Editing a minibinder against a MarR family transcriptional regulator

The target is a MarR family EPS-associated transcriptional regulator from Betaproteobacteria, and its sequence here is MHSAPHRPMTPKDEAHFKLLRILELEPDITQRELARRLGVSMGKANYLLNGLIEKGLVKASNFSRGDHKLNKLIYLLTPAGFTNRVQLTRCYLARKEAEYEALHIEIESLRQAQLEAESKGL
The 63-residue binder starts as MSDYNFKTFEDIKEYIRELIKSGSPLAKEFLEFLKQQREILKKYGNDKEAEKQVEELLKLYEQ

Co-folded model of the target and the binder:
Amino acid sequence: MHSAPHRPMTPKDEAHFKLLRILELEPDITQRELARRLGVSMGKANYLLNGLIEKGLVKASNFSRGDHKLNKLIYLLTPAGFTNRVQLTRCYLARKEAEYEALHIEIESLRQAQLEAESKGL
Amino acid sequence: MSDYNFKTFEDIKEYIRELIKSGSPLAKEFLEFLKQQREILKKYGNDKEAEKQVEELLKLYEQ
């Protein structure tokens, strides 16, 4: 059901959306920077990331940089991760559009009240 | 949020075919995603099976 999703977006869904969106653009982001952007602890960021890996939405890949012996991880969205991000984008956008419409209605009500007061010269 | 649960590689291929057939704007987004995935996989070179699978998915856009 497109216009009336059965389950509303939870805080965990929102965190997953933001995580998938960041990784789609920056697969080599560090966990420290990821935590900073999400506004969470490094432990929480690691927990969320591992949850996505466990669900098959993200794949972690190791590589060594040439002569540095660094264990560098990159985080790639799988096709399922991409489609999940698309679905979560729809949910997030729908919520934001509802918030905008509610605000727009309130602003128009206040504008009308102000206009009526001005027309009566009070 | 598991509405797009791909159980097999064929499920992914069918999904892409449906996007292309329907003229969904997601077809272009998925194409750009696959192109990006191909470049990342080539850069790191550590998963040749994933690279092969991405190439196969990209071929669906040539039909």
Every structure and every change in binding described below comes from computation, not from an experiment.

1. Start with three edits to the starting design, which is the first working design: F30L and Y44I in helix 2, and L57I in helix 3. Does trimming two aromatic rings help? Predicted affinity falls, so the starting design stays. Phe30 packed on the target's Pro79 and Phe82, while Leu30 keeps only Phe82. Ile44 holds the same two target residues as Tyr44 did, Phe63 and Ile74, and Ile57 gains Pro79. The whole pose shifts, and binder Phe33 loses Thr78. The contacts don't show which edit, if any one, is responsible.

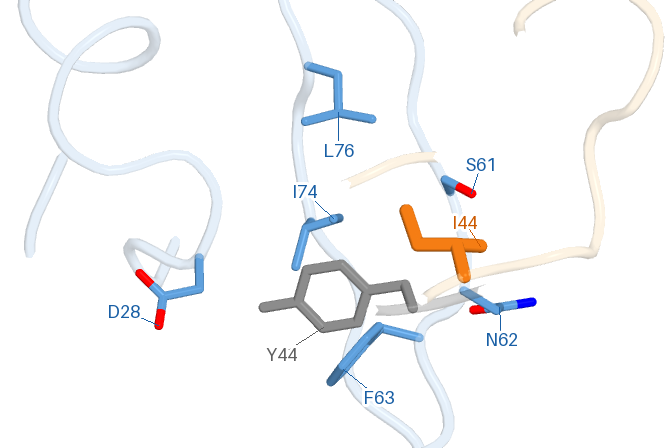
Y44I, with the old side chain in gray, the new one in orange and target residues including Ser61, Phe63, Ile74 and Leu76 in blue. These views use one predicted model apiece and draw its polar contacts as dashes; the text goes by what most predictions agree on, which may be fewer bonds.

2. What if Tyr15 in helix 1 loses only its hydroxyl, Y15F, while Tyr44 becomes acidic, Y44D? This design comes out behind in the prediction, and neither edit is kept. Phe15 actually touches more of the target than Tyr15 did, adding Met1 and Val86 to Thr83. Asp44, though, leaves Phe63 and Ile74 and only grazes Ser61 and Asn62. A charged side chain probably suits that hydrophobic spot poorly. The pose also moves, and binder Asn46 loses its hydrogen bond to the backbone of target Asn62.

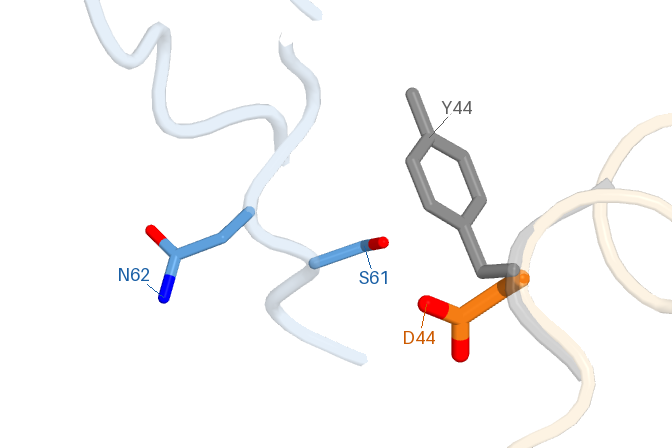
Y44D, with the old binder laid onto the new pose, beside target Ser61 and Asn62.

3. Now take two loop edits, D3N and F6I, with L41M in helix 2. Can smaller or more flexible side chains do the same work? Predicted binding is reduced, and the working design is unchanged. Phe6 packed on target Pro79, Ala80 and Thr83; Ile6 keeps only Thr83. Met41 gives up Leu41's contact with Leu76. Asn3 makes only slight contact, as Asp3 did. New contacts from binder Ile12 to Ala80 and Leu57 to Pro79 don't make up the difference. The smaller Ile6 may cover less of the target, but the three edits can't be separated.

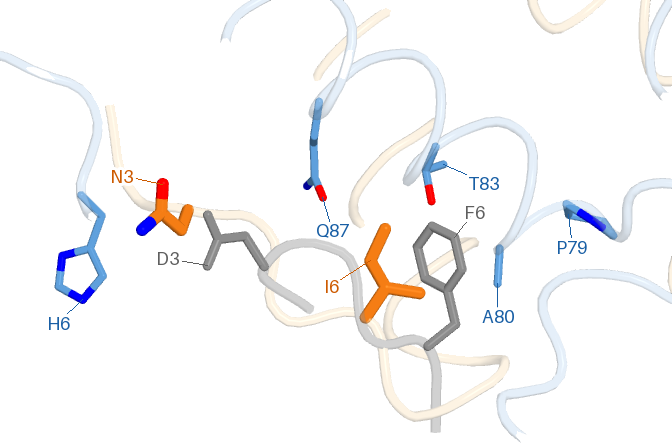
F6I and D3N, near target His6, Pro79, Ala80, Thr83 and Gln87.

4. How does the interface take I12L in helix 1, F30Y in helix 2 and D47Y in the loop before helix 3? Predicted affinity falls, and all three edits are dropped. The model finds no placement it can trust, so there are no new contacts to read. In the working design, Ile12 packs on target Pro79, Phe30 on Pro79 and Phe82, and Asp47 forms a salt bridge with Lys59. Tyrosine has no negative charge to pair with that lysine, which may be part of the cost.

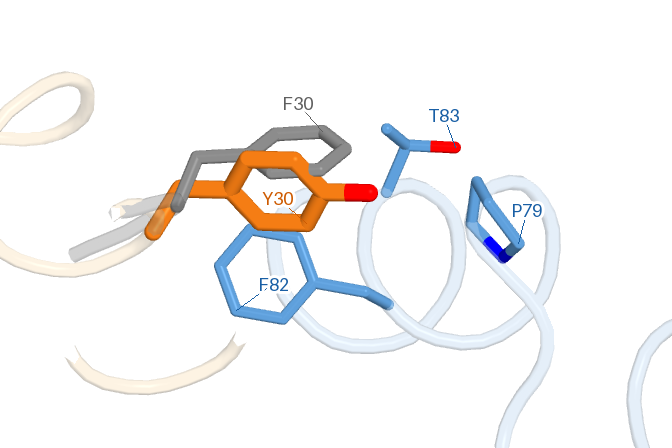
F30Y, laid onto the earlier design's pose, near target Pro79, Phe82 and Thr83.

5. Would a long basic side chain work at position 44? Here Y44R comes with I40L, also in helix 2, and F6I in the loop. The result is again worse in the prediction, so the working design stands. Arg44 keeps Ile74 but loses Phe63. Leu40 gives up Pro27 and only brushes Leu76, where Ile40 packed on both. Ile6 holds Thr83 and picks up Gln87, but loses Pro79 and Ala80. The likeliest reading is that arginine's charge is a poor match for the hydrophobic pair under position 44, though the other two edits may contribute.

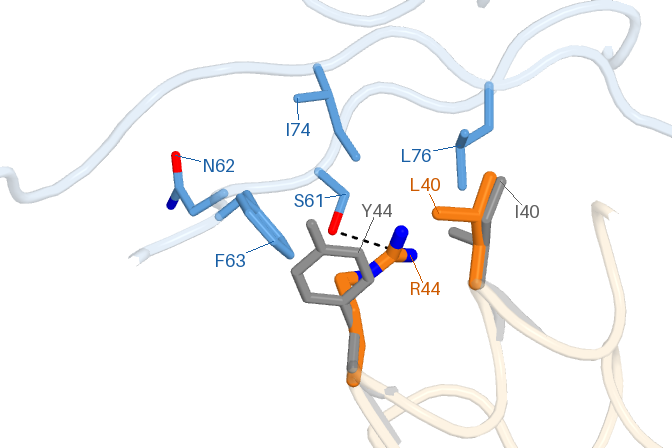
Y44R and I40L, with the old binder laid onto the new pose, near target Phe63, Ile74 and Leu76.

6. What about keeping a charge but lengthening it, D3E, while shortening an amide, Q36N, and enlarging a hydrophobic residue, L41W? This design falls behind in the prediction, and nothing carries forward. No reliable pose emerges. Before the edits, Gln36 in helix 2 used its side chain to hydrogen-bond to the backbone of target Glu24, and Leu41 packed on Leu76. Asp3 made only a light touch on Gln87. Asparagine is shorter than glutamine, so it may not reach Glu24 as well, but that remains a guess among three edits.

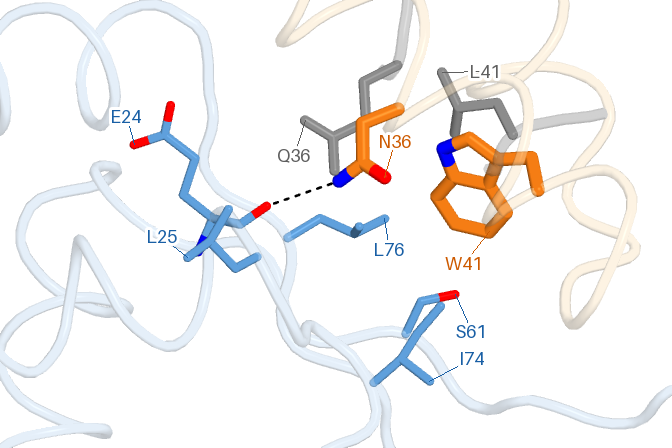
L41W and Q36N, near target Glu24, Leu25, Ile74 and Leu76.

7. Can a flexible methionine replace an aromatic ring in the middle of helix 2? The edits are F33M and Y44H. Predicted binding is reduced, and the working design keeps both aromatics. The new design has no dependable pose to inspect. What was at stake is clear, however: Phe33 packs on target Leu77, Thr78, Pro79 and Phe82, and Tyr44 on Phe63 and Ile74. Methionine has no aromatic ring, which may weaken the broad contact at position 33. Histidine's effect can't be told apart from it.

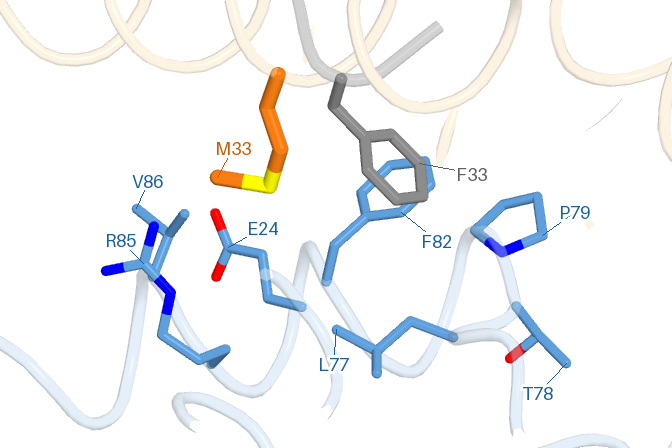
F33M, near target Leu77, Thr78, Pro79 and Phe82.

8. If an aromatic residue sits at 44, would a larger one do better? Try Y44W, together with A50P in helix 3. The answer in the prediction is no: affinity drops, and the working design remains. The model can't settle on a binding pose. Tyr44 had packed on target Phe63 and Ile74, whereas Ala50 had only slight contact with Lys59. Tryptophan's extra bulk may be hard to fit at position 44, but the proline came with it, so the cause stays open.

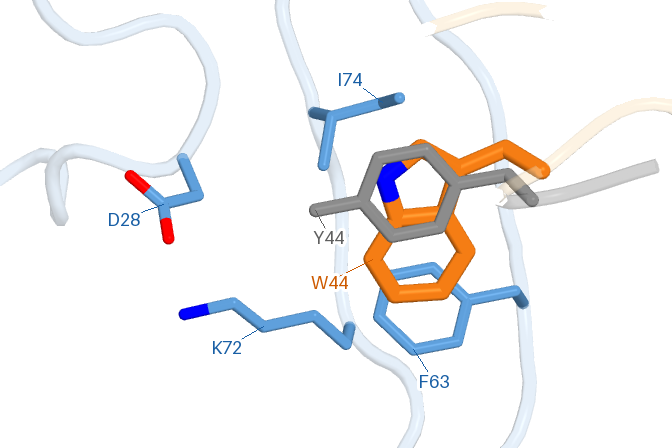
Y44W, laid onto the earlier design's pose, near target Asp28, Phe63, Lys72 and Ile74.

9. Next, a small polar residue goes in at 44, Y44N, with I40L nearby and the much larger A50W in helix 3. Does new contact in one place pay for changes in another? Not here: the design comes out behind in the prediction and is set aside. Trp50 does pack on target Lys59. But Asn44 keeps Phe63 and loses Ile74, Leu40 keeps Pro27 and loses Leu76, and binder Gln37 loses its hydrogen bond to the backbone of Leu77. Asparagine's polarity is a plausible weakness beside hydrophobic residues.

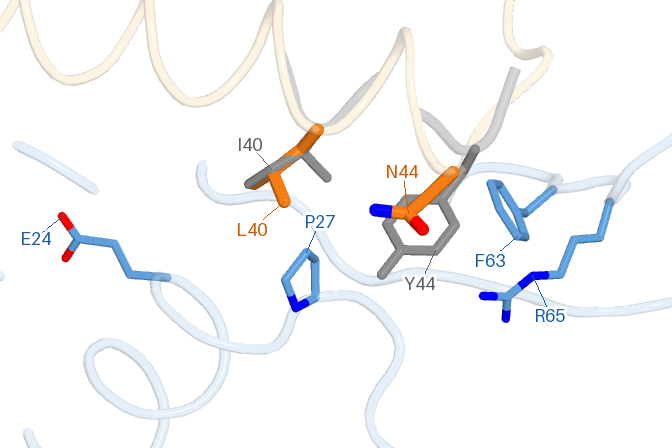
Y44N and I40L, with the old binder laid onto the new pose, near target Glu24, Pro27, Phe63 and Arg65.

10. What happens when D3Y, I12V and F30E are combined, putting a ring in the loop, a smaller residue in helix 1 and an acid in helix 2? Predicted affinity falls sharply, and the working design is untouched. The binder's placement can't be modelled with confidence. Phe30 had packed on target Pro79 and Phe82, and Ile12 on Pro79. A negative charge at position 30 is an unlikely partner for those hydrophobic residues, though the size of the loss belongs to all three edits.

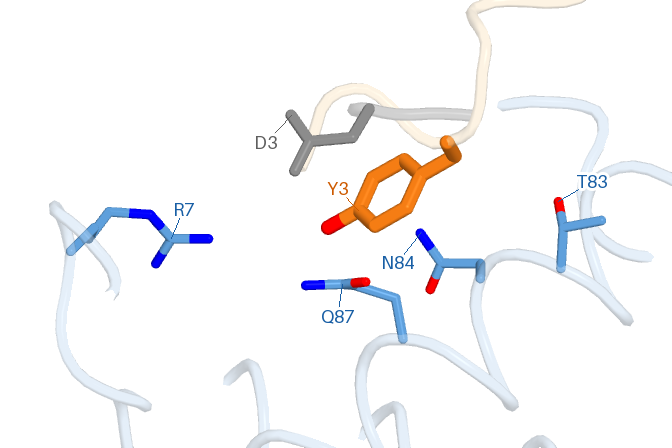
D3Y, laid onto the earlier design's pose, near target Arg7, Thr83, Asn84 and Gln87.

11. Y44I returns, this time with two acidic edits, K7E in the loop and L19E in helix 1. Does the company it keeps matter? Predicted affinity rises, and all three edits join the working design. Ile44 packs on target Phe63 and Ile74, as Tyr44 did, and adds Ser61. Positions 7 and 19 have no steady contact with the target before or after. The pose shifts: binder Asn5 gains a hydrogen bond to Asn84, Ile12 reaches Ala80 and Leu57 reaches Pro79, while Phe6 loses Ala80. A hydrophobic Ile44 suits its neighbors, but the gain can't be credited to it alone.

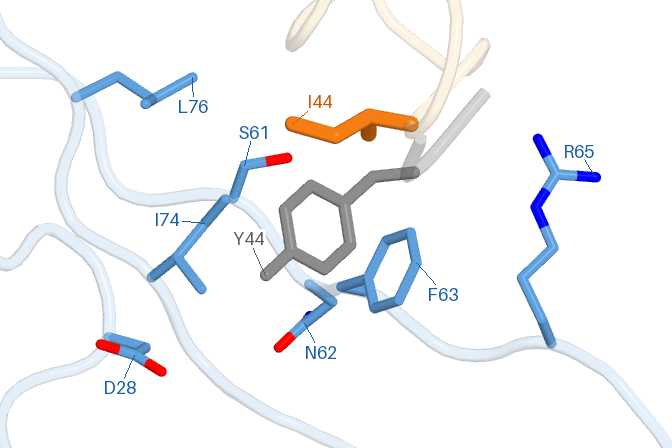
Y44I, near target Ser61, Phe63, Arg65, Ile74 and Leu76.

12. With that design as the base, can the binder spare Tyr4 and Phe33? The edits are Y4E and L26N in loops and F33L in helix 2. Predicted binding gets worse, so none is kept. Tyr4 had packed on target Arg7, Gln87, Leu88 and Cys91, with its backbone hydrogen-bonded to Asn84; Glu4 merely brushes Gln87. Leu33 holds Phe82 and meets Glu24, but loses Leu77, Thr78 and Pro79. Asn26 keeps Val86 and adds Arg90. Leucine is smaller than phenylalanine and has no ring, which may explain part of the loss.

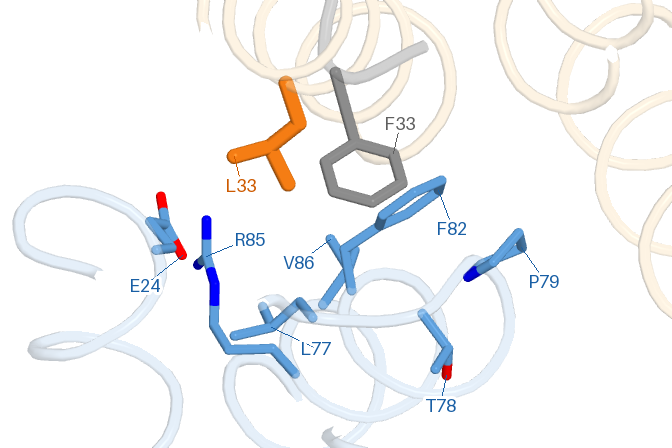
F33L, near target Glu24, Leu77, Thr78, Pro79 and Phe82.

13. Perhaps position 4 would accept a hydrophobic residue instead of an acid. Y4L tests this alongside N46E, in the loop after helix 2. This design also trails in the prediction, and the working design holds. Neither new side chain keeps a steady contact with the target. Tyr4's contacts disappear, as does Asn46's hydrogen bond to the backbone of target Asn62. Elsewhere, binder Asn5 loses Asn84 and Phe6 loses Thr83. Leucine lacks tyrosine's broad aromatic ring, a possible reason that it doesn't hold this site.

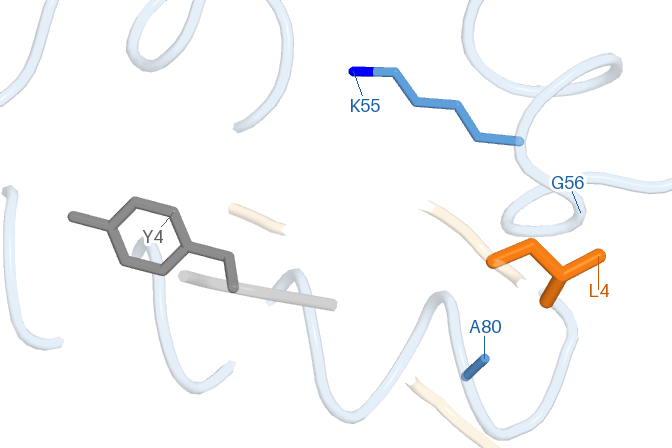
Y4L, with the old binder laid onto the new pose, near target Lys55, Gly56 and Ala80.

14. F30L also gets a second look, now paired with A27S in the loop before helix 2. Is leucine any better placed on this background? The design comes out ahead in the prediction, and both edits are carried forward. Leu30 again keeps target Phe82 and loses Pro79, and Ser27, like Ala27, has no steady contact. The larger changes lie elsewhere: the pose shifts, binder Asp3 forms a salt bridge with Arg90, and Tyr4 packs on Phe82 and Thr83 while leaving Gln87. Those new contacts may account for the gain, but how the edits produce them isn't clear.

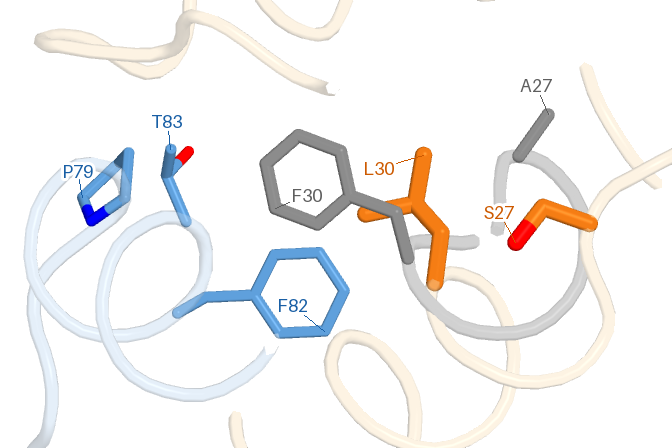
F30L and A27S, near target Pro79, Phe82 and Thr83.

15. What if more hydrophobic surface is added near the N-terminal loop, with E7W and T8M, while Q37I does the same in helix 2? Predicted affinity falls a long way, and the working design stays put. No trustworthy pose results. Glu7 and Thr8 had made only light contact around target Pro79 and Ala80, but Gln37 used its side chain to hydrogen-bond to the backbone of Leu77. Isoleucine's side chain can't form that bond, which is one likely cost among the three edits.

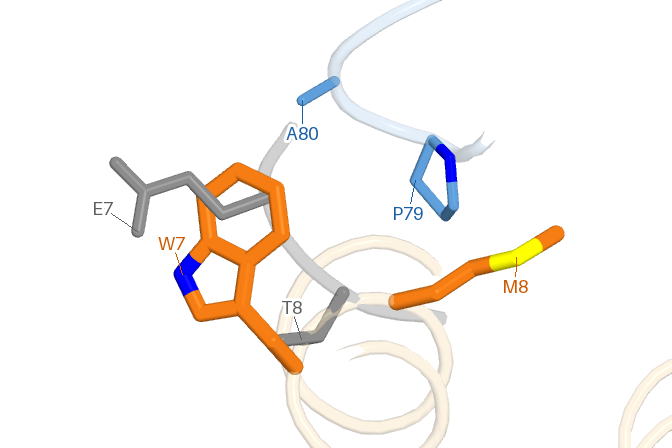
E7W and T8M, laid onto the earlier design's pose, near target Pro79 and Ala80.

16. Consider two small reshapings, L26I in a loop and L57I in helix 3, plus a new aromatic in helix 2, L41Y. Do they add anything? Predicted binding is improved, and all three enter the working design. Positions 26 and 57 have no steady target contact before or after. Position 41 is where the contacts change: Leu41 only brushed target Leu76, whereas Tyr41 packs on it. The larger tyrosine probably offers more surface to that leucine, although the other edits could also play a part.

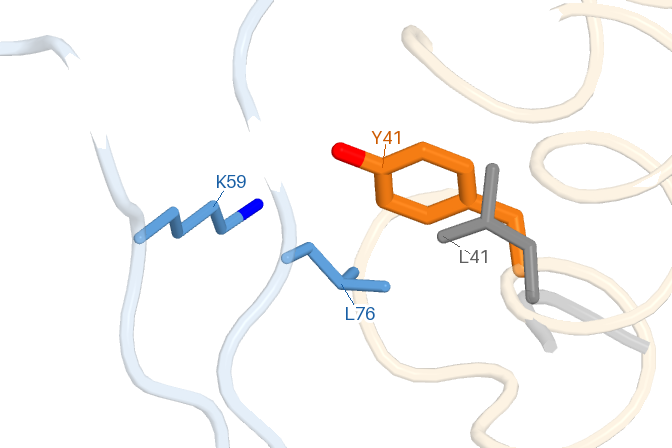
L41Y, near target Lys59 and Leu76.

17. Can the loop after helix 2 do without its acid now? D47Y is tried again, with N5H in the first loop and I44M in helix 2. The prediction drops steeply, and the three edits are discarded. Met44 packs on target Phe63 and also reaches Ile74, while His5 makes only light contacts with Thr83 and Gln87. Tyr47 trades Asp47's salt bridge with Lys59 for a hydrogen bond to Ser61. Losing the opposite charge beside that lysine is the most readable cost, though not a proven one.

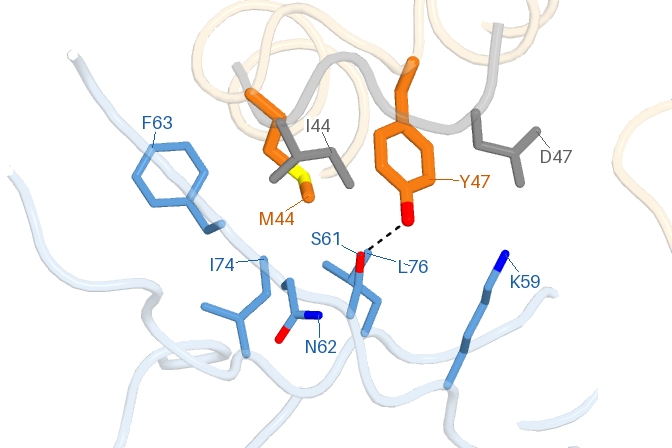
I44M and D47Y, near target Lys59, Ser61, Phe63 and Ile74.

18. How much depends on Phe6 and Phe33? F6H and F33L change both, and Q37N shortens a nearby amide. Predicted affinity is much lower, and the working design is kept as it was. The model gives no firm pose. Phe6 had packed on target Pro79 and Phe82, with its backbone hydrogen-bonded to Ala80 and Thr83; Phe33 had packed on Phe82. Gln37 had only slight contact with Leu76 and Leu77. Histidine is more polar than phenylalanine, so it may suit the hydrophobic contacts at position 6 less well.

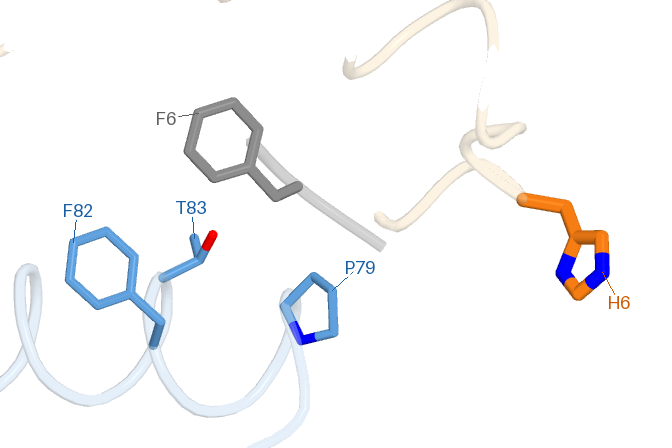
F6H, laid onto the earlier design's pose, near target Pro79, Phe82 and Thr83.

19. Finally, can a bigger ring at 33 offset smaller side chains at 6 and 40? The edits are F6I, F33W and I40A. Predicted binding is essentially unchanged, so the working design isn't replaced. Trp33 packs on target Thr78, Pro79 and Phe82, where Phe33 had only Phe82. Ile6 holds Pro79 and Thr83 but loses Phe82, and Ala40 keeps Leu76 without Pro27. At the N-terminus, binder Met1 gains Phe82, but Asp3 loses its salt bridge with Arg90. The gains and losses may roughly cancel.

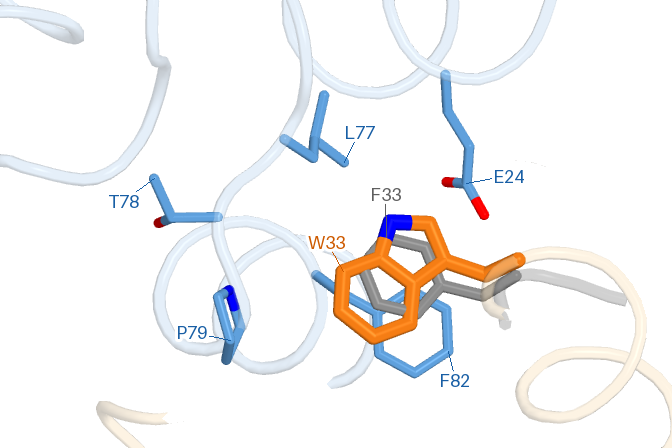
F33W, near target Glu24, Leu77, Thr78, Pro79 and Phe82.

The best design overall is therefore the one reached with L26I, L41Y and L57I. It also carries K7E, L19E, Y44I, A27S and F30L, and its predicted binding is far better than the starting design's. Its sequence is MSDYNFETFEDIKEYIREEIKSGSPISKELLEFLKQQREIYKKIGNDKEAEKQVEEILKLYEQ

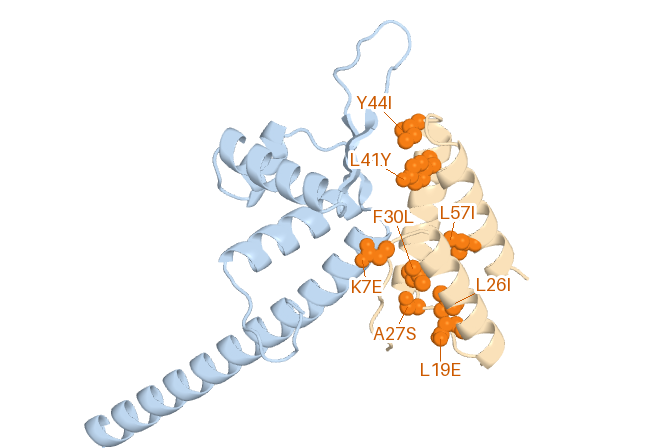
The whole final complex, with the target in pale blue, the binder in pale orange and the side chains that differ from the start as orange spheres.

What does this target want from a binder? The predictions favor a hydrophobic face along helix 2, framed by a few polar and charged contacts. Near target Pro79 and Phe82, Phe33 looks best left aromatic: designs with leucine or methionine there fell behind, while one with tryptophan held level. Leucine serves at position 30 in the final design, though it also appeared in a losing one. Tyrosine or glutamate at 30 appeared only in losing designs.

Further along the helix, position 44 faces Phe63 and favors isoleucine. Charged or polar replacements lost, as did tryptophan and methionine, always alongside other edits. Position 41 favors tyrosine against Leu76. Ile40 spans Pro27 and Leu76; leucine did poorly there in company, while alanine was part of the level design.

In the first loop, Tyr4 and Phe6 supply aromatic contact around Phe82, Thr83 and Pro79. Tyr4 is best kept, since neither glutamate nor leucine held its contacts. Isoleucine at 6 is less settled, with two losses and one level result.

The polar contacts need matching partners. Asp47 pairs with Lys59, and both designs that replaced it with tyrosine lost. Asp3 pairs with Arg90 in the final design, but a design without that bridge held level, so it may not be essential. Gln36 reaches the backbone of Glu24, and its one replacement lost.

What to avoid, then, is charge against the hydrophobic patches, loss of the acid near Lys59, and the assumption that an edit has a fixed value. Y44I, F30L and L57I lost together, yet each later entered a winning design. Because the edits always came in groups, these are leanings rather than rules.